Minibinder design against a DUF2262 domain-containing protein from Bacillota

The site on this Bacillota DUF2262 domain-containing protein posed a problem of mixed chemistry. Hydrophobic side chains from its helices and strands lay among acidic, basic and polar groups, so a binder had to cover the greasy surface without stranding charges or hydrogen-bonding groups away from water. Nothing here was measured: every structure and every effect on binding is a prediction.

Target sequence: MSNIKYNEKEEAYELPYKLWDTSQTVRFYVESEEEIMKHLSVIAQKLAKLDGSRQHIAEQIIDDGFYEGSDAEALAKVLELRNVYVDLDDEDIVVCFETGTDDGYMKDFISVELFADMFEIIDWVNS

Starting binder, 63 residues: SSFSSSEESSFSSEEELIEQLRPVVRFAMAMMDNDGDGDDDGDRYFIYRVLMYLLPIIEELLQ

Modelled complex:
Amino acid sequence: MSNIKYNEKEEAYELPYKLWDTSQTVRFYVESEEEIMKHLSVIAQKLAKLDGSRQHIAEQIIDDGFYEGSDAEALAKVLELRNVYVDLDDEDIVVCFETGTDDGYMKDFISVELFADMFEIIDWVNS
Amino acid sequence: SSFSSSEESSFSSEEELIEQLRPVVRFAMAMMDNDGDGDDDGDRYFIYRVLMYLLPIIEELLQ
Repeated sequence: MSNIKYNEKEEAYELPYKLWDTSQTVRFYVESEEEIMKHLSVIAQKLAKLDGSRQHIAEQIIDDGFYEGSDAEALAKVLELRNVYVDLDDEDIVVCFETGTDDGYMKDFISVELFADMFEIIDWVNS
Repeated sequence: SSFSSSEESSFSSEEELIEQLRPVVRFAMAMMDNDGDGDDDGDRYFIYRVLMYLLPIIEELLQ
């Protein structure tokens, strides 16, 4: 039996997975577990890229004006990760997530997409 | 600084492939029940699927 469970409310498969040293519940909006296995390598590599990009994401947040402080290393240490999911559209694999911190220098969490090996900040979660 | 570059180039492709495989193995292991009761056919099936994915990569290493 696998650790993947189906969430009927979200209509998605879920997997506990450690990202940024925290246990996340990663969702997969796919038709079956077989779709996850079909794209195993790409999914794994994109999740590894997310896991290894905390500092880069902090730098991009500051550069794009979403955080009032200027110390990316300090921001990276306090960034939180939530609502991680994978969407499979044909052979396109997109990893989406929310990140932010509650330290007074950030208005809200932001939505981010990992697509084609690039992170794109979409907007404030509540805008 | 140039001294080590010629010595290490003969092994860099194998290390690169291993580093490509590391996240795949980690993800596959996360899908499997780590402390299963043994005799879990689901774990063996996922292990088999991961090995079949890895086979062409291993063949490339053994050329």

The binder met the target through its second and third helices. From helix 2, Phe27 lay among target Leu15, Tyr17, Phe28, Ile36, Leu40, Ile43, Ala44 and Leu47, while Arg26 formed a salt bridge with target Asp51. From helix 3, Arg49 paired with target Glu34, and Tyr53 hydrogen-bonded to target Ser41. At each step, a script made mutations in the running best.

When Pro23Ala/Gly42Ser was introduced, predicted binding improved, and the variant became the running best. In helix 2, Pro23 had rested against target Ala48, whereas the alanine met Ala44 and Gln45. Position 42, in helix 3, only grazed target Met1 before and after. Binder Gln20 also reached target Gln45, while binder Arg26 lost a hydrogen bond to target Tyr17. Replacing proline and glycine often steadies helices, which may have helped, but neither mutation was tested alone.

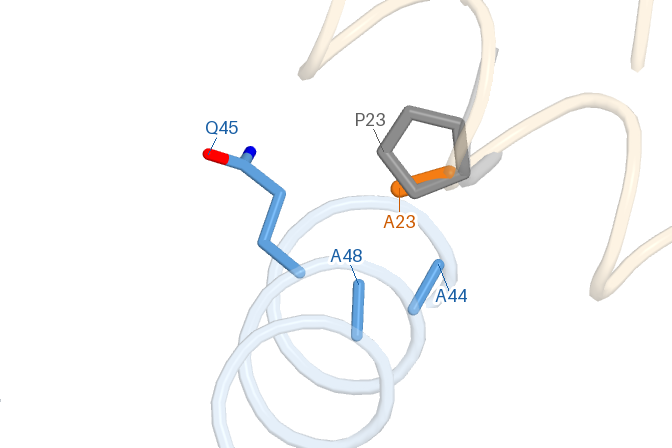
Pro23Ala near target Ala44, Gln45 and Ala48, with the old side chain in gray, the new one in orange and target residues in blue. Throughout, dashed lines are the polar contacts of just the one model drawn; only those that persist from model to model count as bonds in the text.

With Met31His, the binder was expected to bind far less tightly. Met31, in helix 2, had lain against target Ile4, Leu15, Ile36 and Met37 and shared a backbone hydrogen bond with Asn3. The variant could not be placed reliably, so its contacts were unknown. A rigid, polar imidazole probably suited these hydrophobic neighbors poorly.

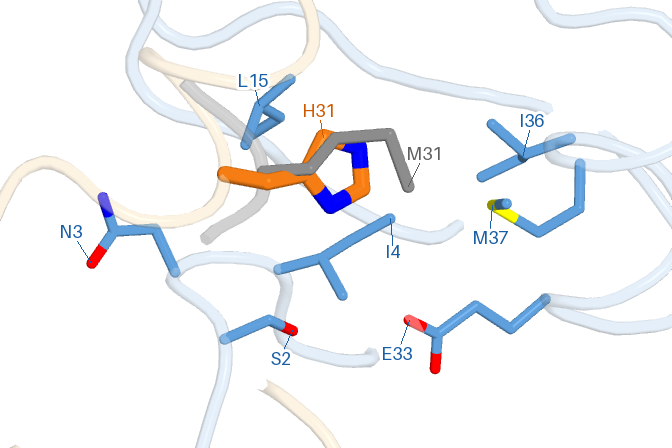
Met31His with target Asn3, Ile4, Leu15, Ile36 and Met37.

Between the running best and the Asn34Glu variant, neither was predicted to be the better binder. Asn34, in helix 2, had no lasting contact with the target, and the glutamate merely brushed target Asn3. The added charge apparently found no partner, and it was not kept.

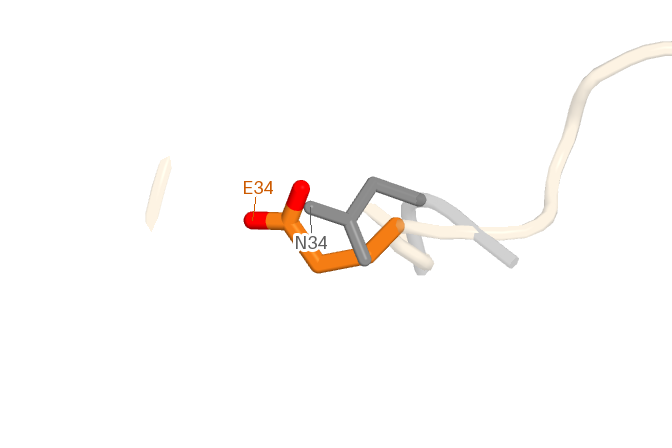
Asn34Glu, with no target residue near enough to draw.

As a result of Gly38Lys, predicted affinity was neither gained nor lost. Neither residue at this binder loop position engaged the target consistently, so the lysine probably stayed in solvent. Glycine was retained.

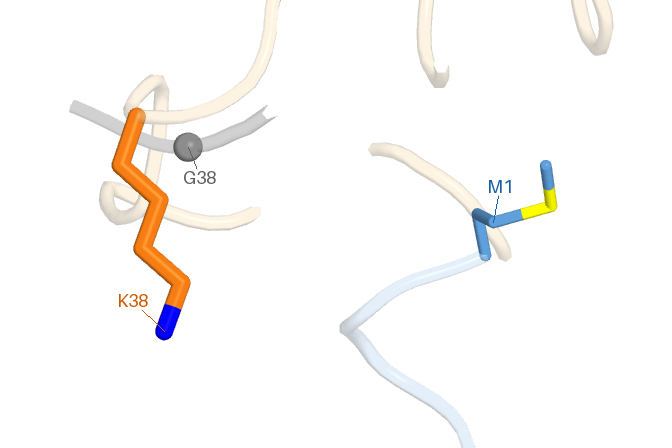
Gly38Lys with target Met1.

When Gln20Ile was introduced, modelled binding stayed about the same. Both side chains leaned from helix 2 onto target Gln45, so the hydrophobic residue reproduced an existing contact. The running best kept its glutamine.

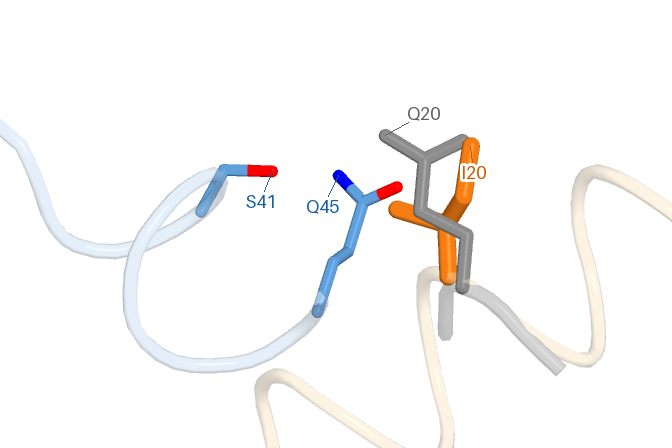
Gln20Ile with target Ser41 and Gln45.

With Met31Leu/Tyr53Arg, the binder was expected to bind more tightly, and both mutations were carried forward. Leu31 kept the methionine's contact with target Leu15, gave up Ile4, Ile36 and Met37, and reached Met1, while its backbone bonded to Ser2 as well as Asn3. In helix 3, Tyr53 had by then been hydrogen-bonding to the backbone of target Met37 and Lys38 and touching Leu40. Arg53 kept only the Leu40 contact in this model. The contacts did not readily explain the gain or show which mutation supplied it.

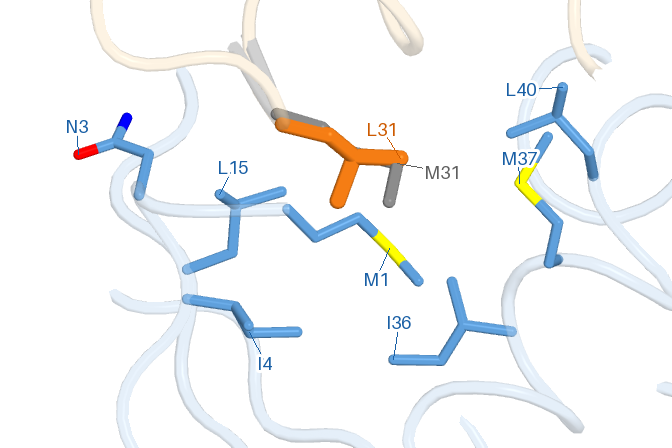
Met31Leu with target Met1, Asn3, Ile4, Leu15, Ile36, Met37 and Leu40.

Of the running best and the Phe27Val/Val50Thr variant, the running best was predicted to be by far the better binder. Phe27 had filled the hydrophobic pocket between the target's strands and helices, while Val50, in helix 3, had only skimmed target Met37 and Leu40. No dependable binding position emerged for the variant. Valine plausibly left much of the pocket empty, although the polar threonine could also have contributed.

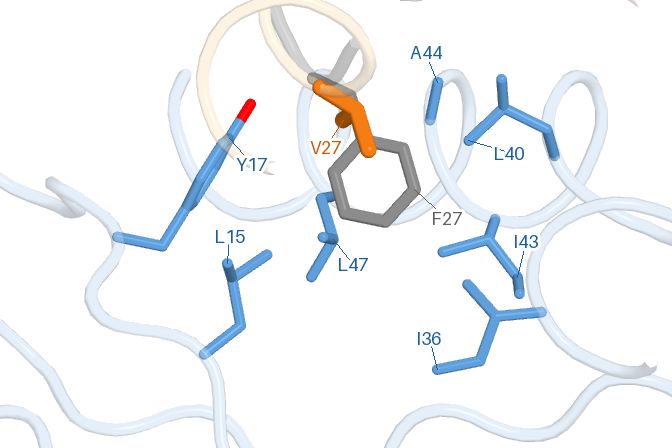
Phe27Val with target Leu15, Tyr17, Ile36, Leu40, Ile43, Ala44 and Leu47.

As a result of Leu31Ala/Phe46Tyr, predicted affinity was lost, and the pair was discarded. Ala31 kept the backbone bond to target Asn3 and touched Ile4, but lost the leucine's contacts with Met1, Ser2 and Leu15. In helix 3, Tyr46 stayed against target Met37, as Phe46 had, and exchanged Met1 for Ser2. Less cover for Leu15 or a hydroxyl with no partner could each have accounted for the loss.

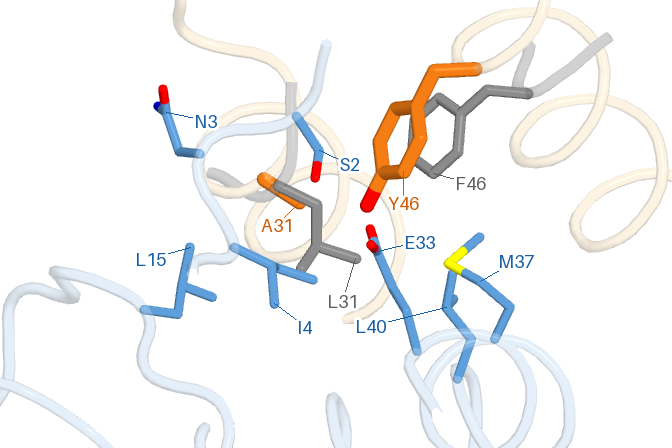
Leu31Ala/Phe46Tyr with target Ser2, Asn3, Ile4, Leu15, Glu33, Met37 and Leu40.

When Gln20Ile was introduced into the binder that now carried Leu31 and Arg53, predicted binding was essentially unchanged. Isoleucine again sat against target Gln45 just as glutamine did, and it was not adopted.

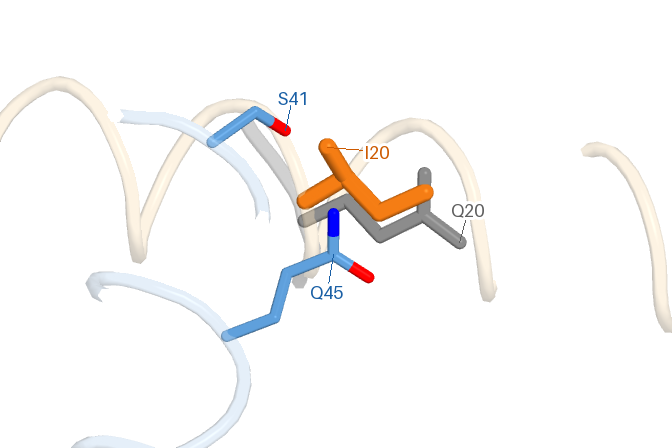
Gln20Ile beside target Ser41 and Gln45.

With Asp35Ala/Pro56Glu, the binder was expected to bind more tightly, and this became the running best. Loop residue Asp35 had made no regular contact, and the alanine just grazed target Asn3. Position 56, in helix 3, stayed clear of the target as either residue. The binder shifted, however. Its Phe27 gained a backbone hydrogen bond to target Tyr17, its Leu31 reached Leu40, and its Asn34 reached Leu15. Some contacts lapsed, including the backbone bond from binder Leu31 to target Asn3. The benefit was probably indirect, perhaps through a reshaped loop or a more regular helix, and could not be assigned to either mutation.

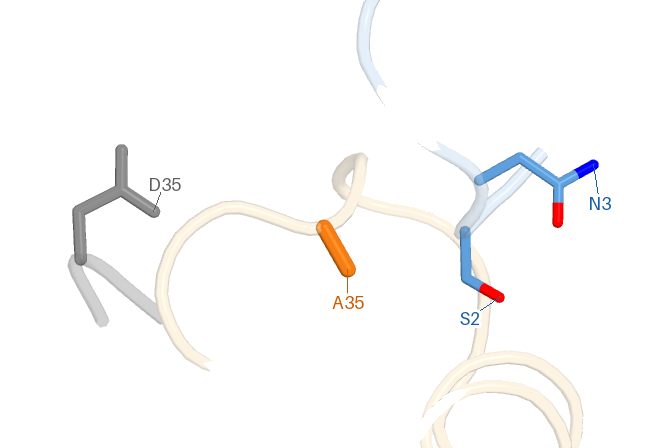
Asp35Ala with target Ser2 and Asn3, the old binder laid onto the new pose.

Of the running best and the Phe27Tyr variant, the running best was predicted to bind far better. The variant's position on the target was too uncertain to read contacts from. Tyrosine added only a hydroxyl, but the pocket lined by target Leu15, Phe28, Ile36 and Leu47 may have offered it neither room nor a hydrogen-bond partner.

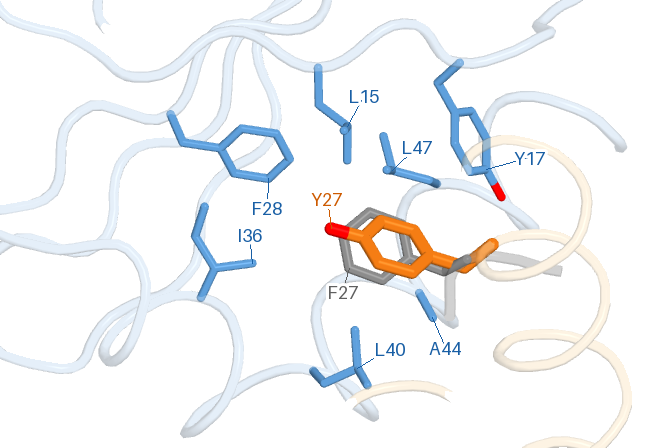
Phe27Tyr with target Leu15, Tyr17, Phe28, Ile36, Leu40, Ala44 and Leu47.

As a result of Gln20Ile in the repositioned binder, predicted affinity was gained, and the mutation was kept. Gln20 had been hydrogen-bonding to target Gln45 as well as resting against it. Isoleucine retained only the packing, and binder Ala23 moved from target Gln45 to Ala44. An exposed hydrogen bond competes with water and may have been cheap to lose. Since the same mutation had twice been neutral, its value seemed to depend on how the helix was seated.

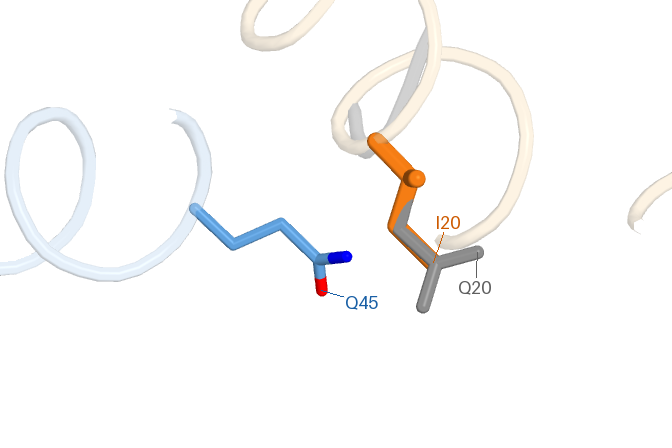
Gln20Ile with target Gln45.

When Phe46Ala was introduced, modelled binding weakened, and phenylalanine was retained. Its ring had covered target Ile4 and Met37, whereas alanine reached only Asn3. A new hydrogen bond from binder Asn34 to the backbone of target Asn3 apparently did not make up for the uncovered hydrophobic surface.

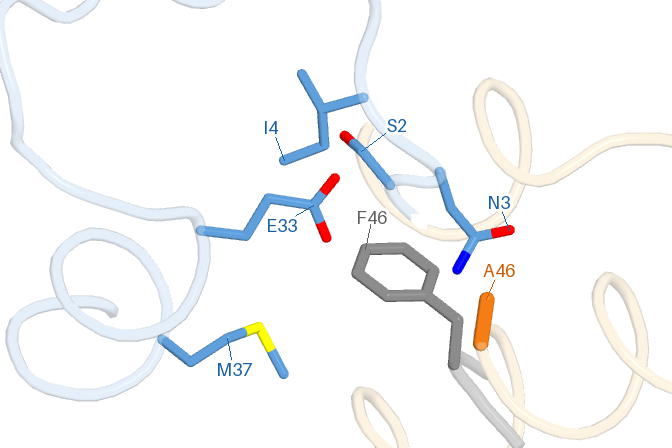
Phe46Ala with target Ser2, Asn3, Ile4, Glu33 and Met37.

With Arg53Met, the binder was expected to bind much less tightly. In the running best, Arg53 now hydrogen-bonded to the backbone of target Met37 and Lys38 and lay along Met37 and Leu40. Methionine kept only Leu40. Other helix 3 contacts went too: Phe46 with target Ile4, Val50 with Met37, and Ile57 with Leu40. A long side chain unable to bond to that backbone may have disturbed the seating of the helix.

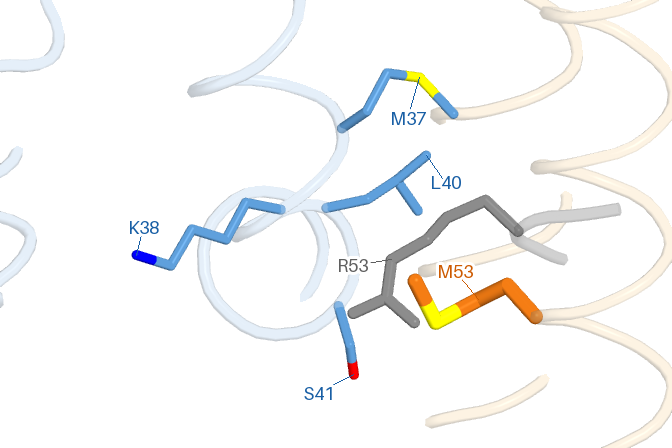
Arg53Met with target Met37, Lys38, Leu40 and Ser41.

Of the running best and the Leu51Arg variant, the better binder was predicted to be the variant, which was carried forward. Neither side chain at this helix 3 position held a contact with the target. Elsewhere, binder Leu31 traded target Leu40 for Ile36, and binder Gly36 gained a backbone hydrogen bond with target Asn3. The effect was presumably indirect, perhaps through the binder's own packing or its charge against an acidic target.

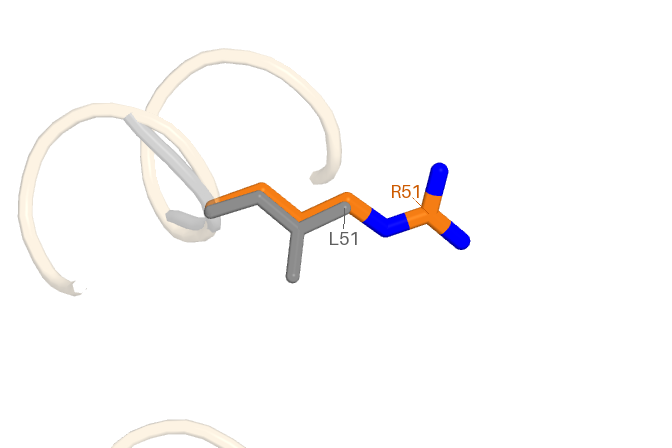
Leu51Arg, with no target residue within drawing range.

As a result of Ser13Thr, computed affinity neither rose nor fell appreciably. This helix 2 position lay away from the target, leaving the extra methyl group nothing there to meet. Serine stayed.

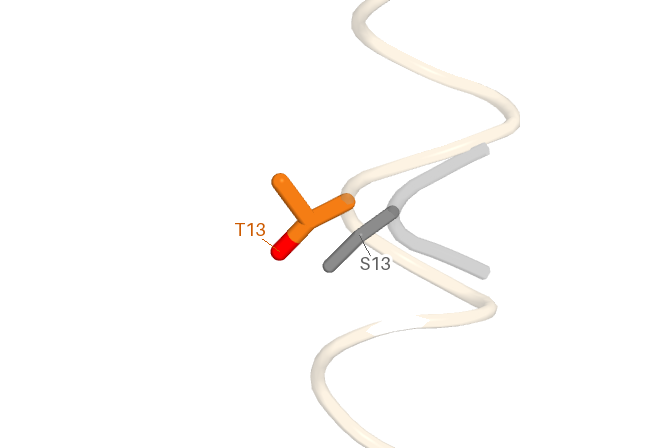
Ser13Thr, with no target residue close enough to show.

When Ala35Asn/Arg53Glu was introduced, predicted binding weakened greatly. Asn35 lost the alanine's faint contacts with target Asn3 and Ile4. Glu53 only brushed target Met37 and Leu40 and made none of the arginine's backbone bonds. Binder Asn34 also left target Leu15 and Pro16, and binder Gly36 lost its bond to Asn3, although Ala30 gained one. A carboxylate cannot donate hydrogen bonds to backbone carbonyls and may have been repelled by them, but the loop mutation could have shared the blame.

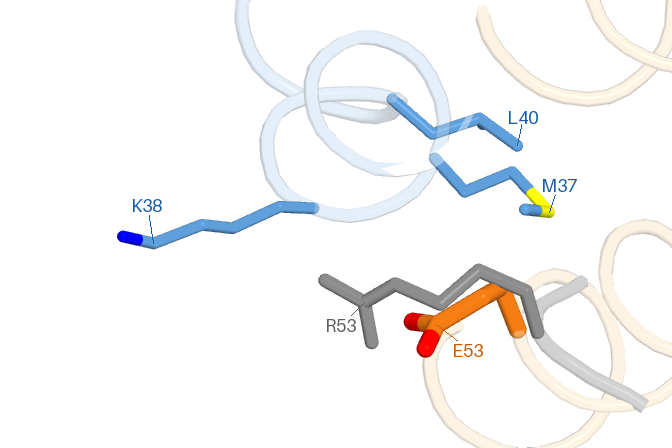
Arg53Glu with target Met37, Lys38 and Leu40.

With Phe27Glu, the binder was expected to bind far less tightly, and no trustworthy arrangement of the complex was found. Glutamate would have removed the ring from the target's hydrophobic pocket and put a charge there, probably at a heavy cost in lost hydration.

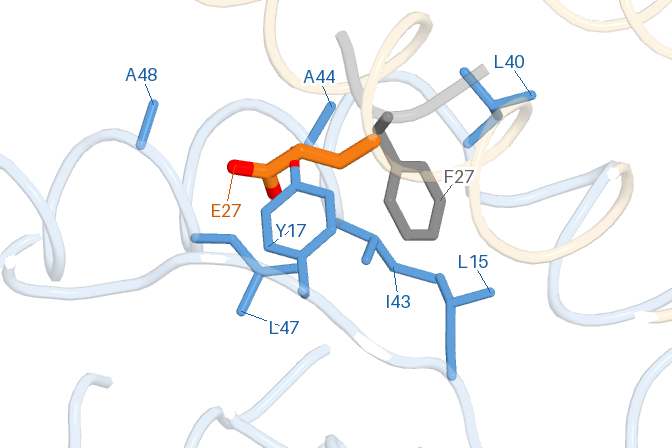
Phe27Glu with target Leu15, Tyr17, Leu40, Ile43, Ala44 and Leu47, the variant laid onto the earlier design's pose.

Between the running best and the Arg53Gly variant, neither was predicted to bind better, so arginine stayed. Glycine gave up the contacts with target Met37, Lys38 and Leu40, while binder Ala30 gained one with target Leu15. The arginine's hydrogen bonds were therefore dispensable in the model, and their loss alone could not explain the methionine and glutamate results. An ill-matched side chain here may have cost more than having none.

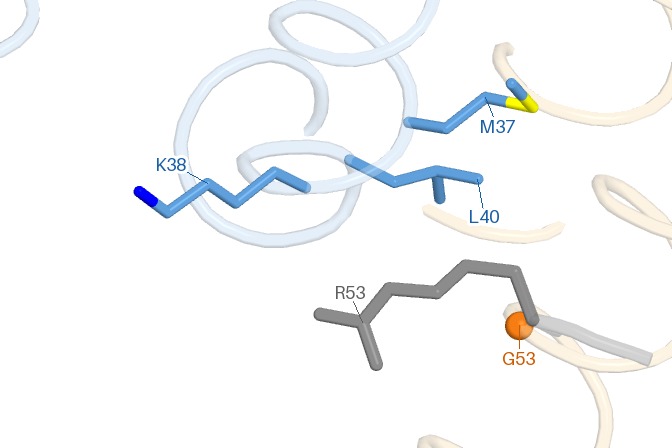
Arg53Gly with target Met37, Lys38 and Leu40.

The best design overall carried Gln20Ile/Pro23Ala/Met31Leu/Asp35Ala/Gly42Ser/Leu51Arg/Tyr53Arg/Pro56Glu. It was predicted to bind far better than the starting design, and its interface was modelled with confidence.

Final binder: SSFSSSEESSFSSEEELIEILRAVVRFAMALMDNAGDGDDDSDRYFIYRVRMRLLEIIEELLQ

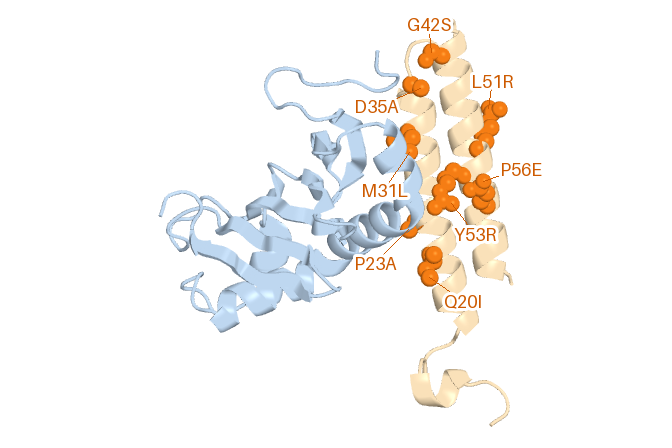
The whole final complex, with the target in pale blue, the binder in pale orange and the side chains that differ from the start as orange spheres.

Above all, the predictions favored phenylalanine at binder position 27, in the pocket formed by target Leu15, Tyr17, Phe28, Ile36, Leu40, Ile43, Ala44 and Leu47. Around it they favored hydrophobic cover: leucine at 31 against target Leu15 and Ile36, and phenylalanine at 46 over Ile4 and Met37. Along the target helix they favored alanine at 23, adopted as part of a pair, and isoleucine at 20 against Gln45, which helped only after the binder had shifted.

At the polar rim, the favored design kept binder Arg26 paired with target Asp51 and Arg49 with Glu34, though neither was varied, and binder Gly36 and Ser42 hydrogen-bonded to target Asn3. Position 53 accepted either arginine, bonded to the target backbone, or glycine. Away from direct contact, arginine was favored at 51, as was the pairing of Ala35 with Glu56.

The predictions argued against tyrosine or glutamate at binder position 27, histidine at 31, alanine at 46 and methionine at 53. Valine at 27, alanine at 31 and glutamate at 53 also looked best avoided, although each was tested only alongside another mutation.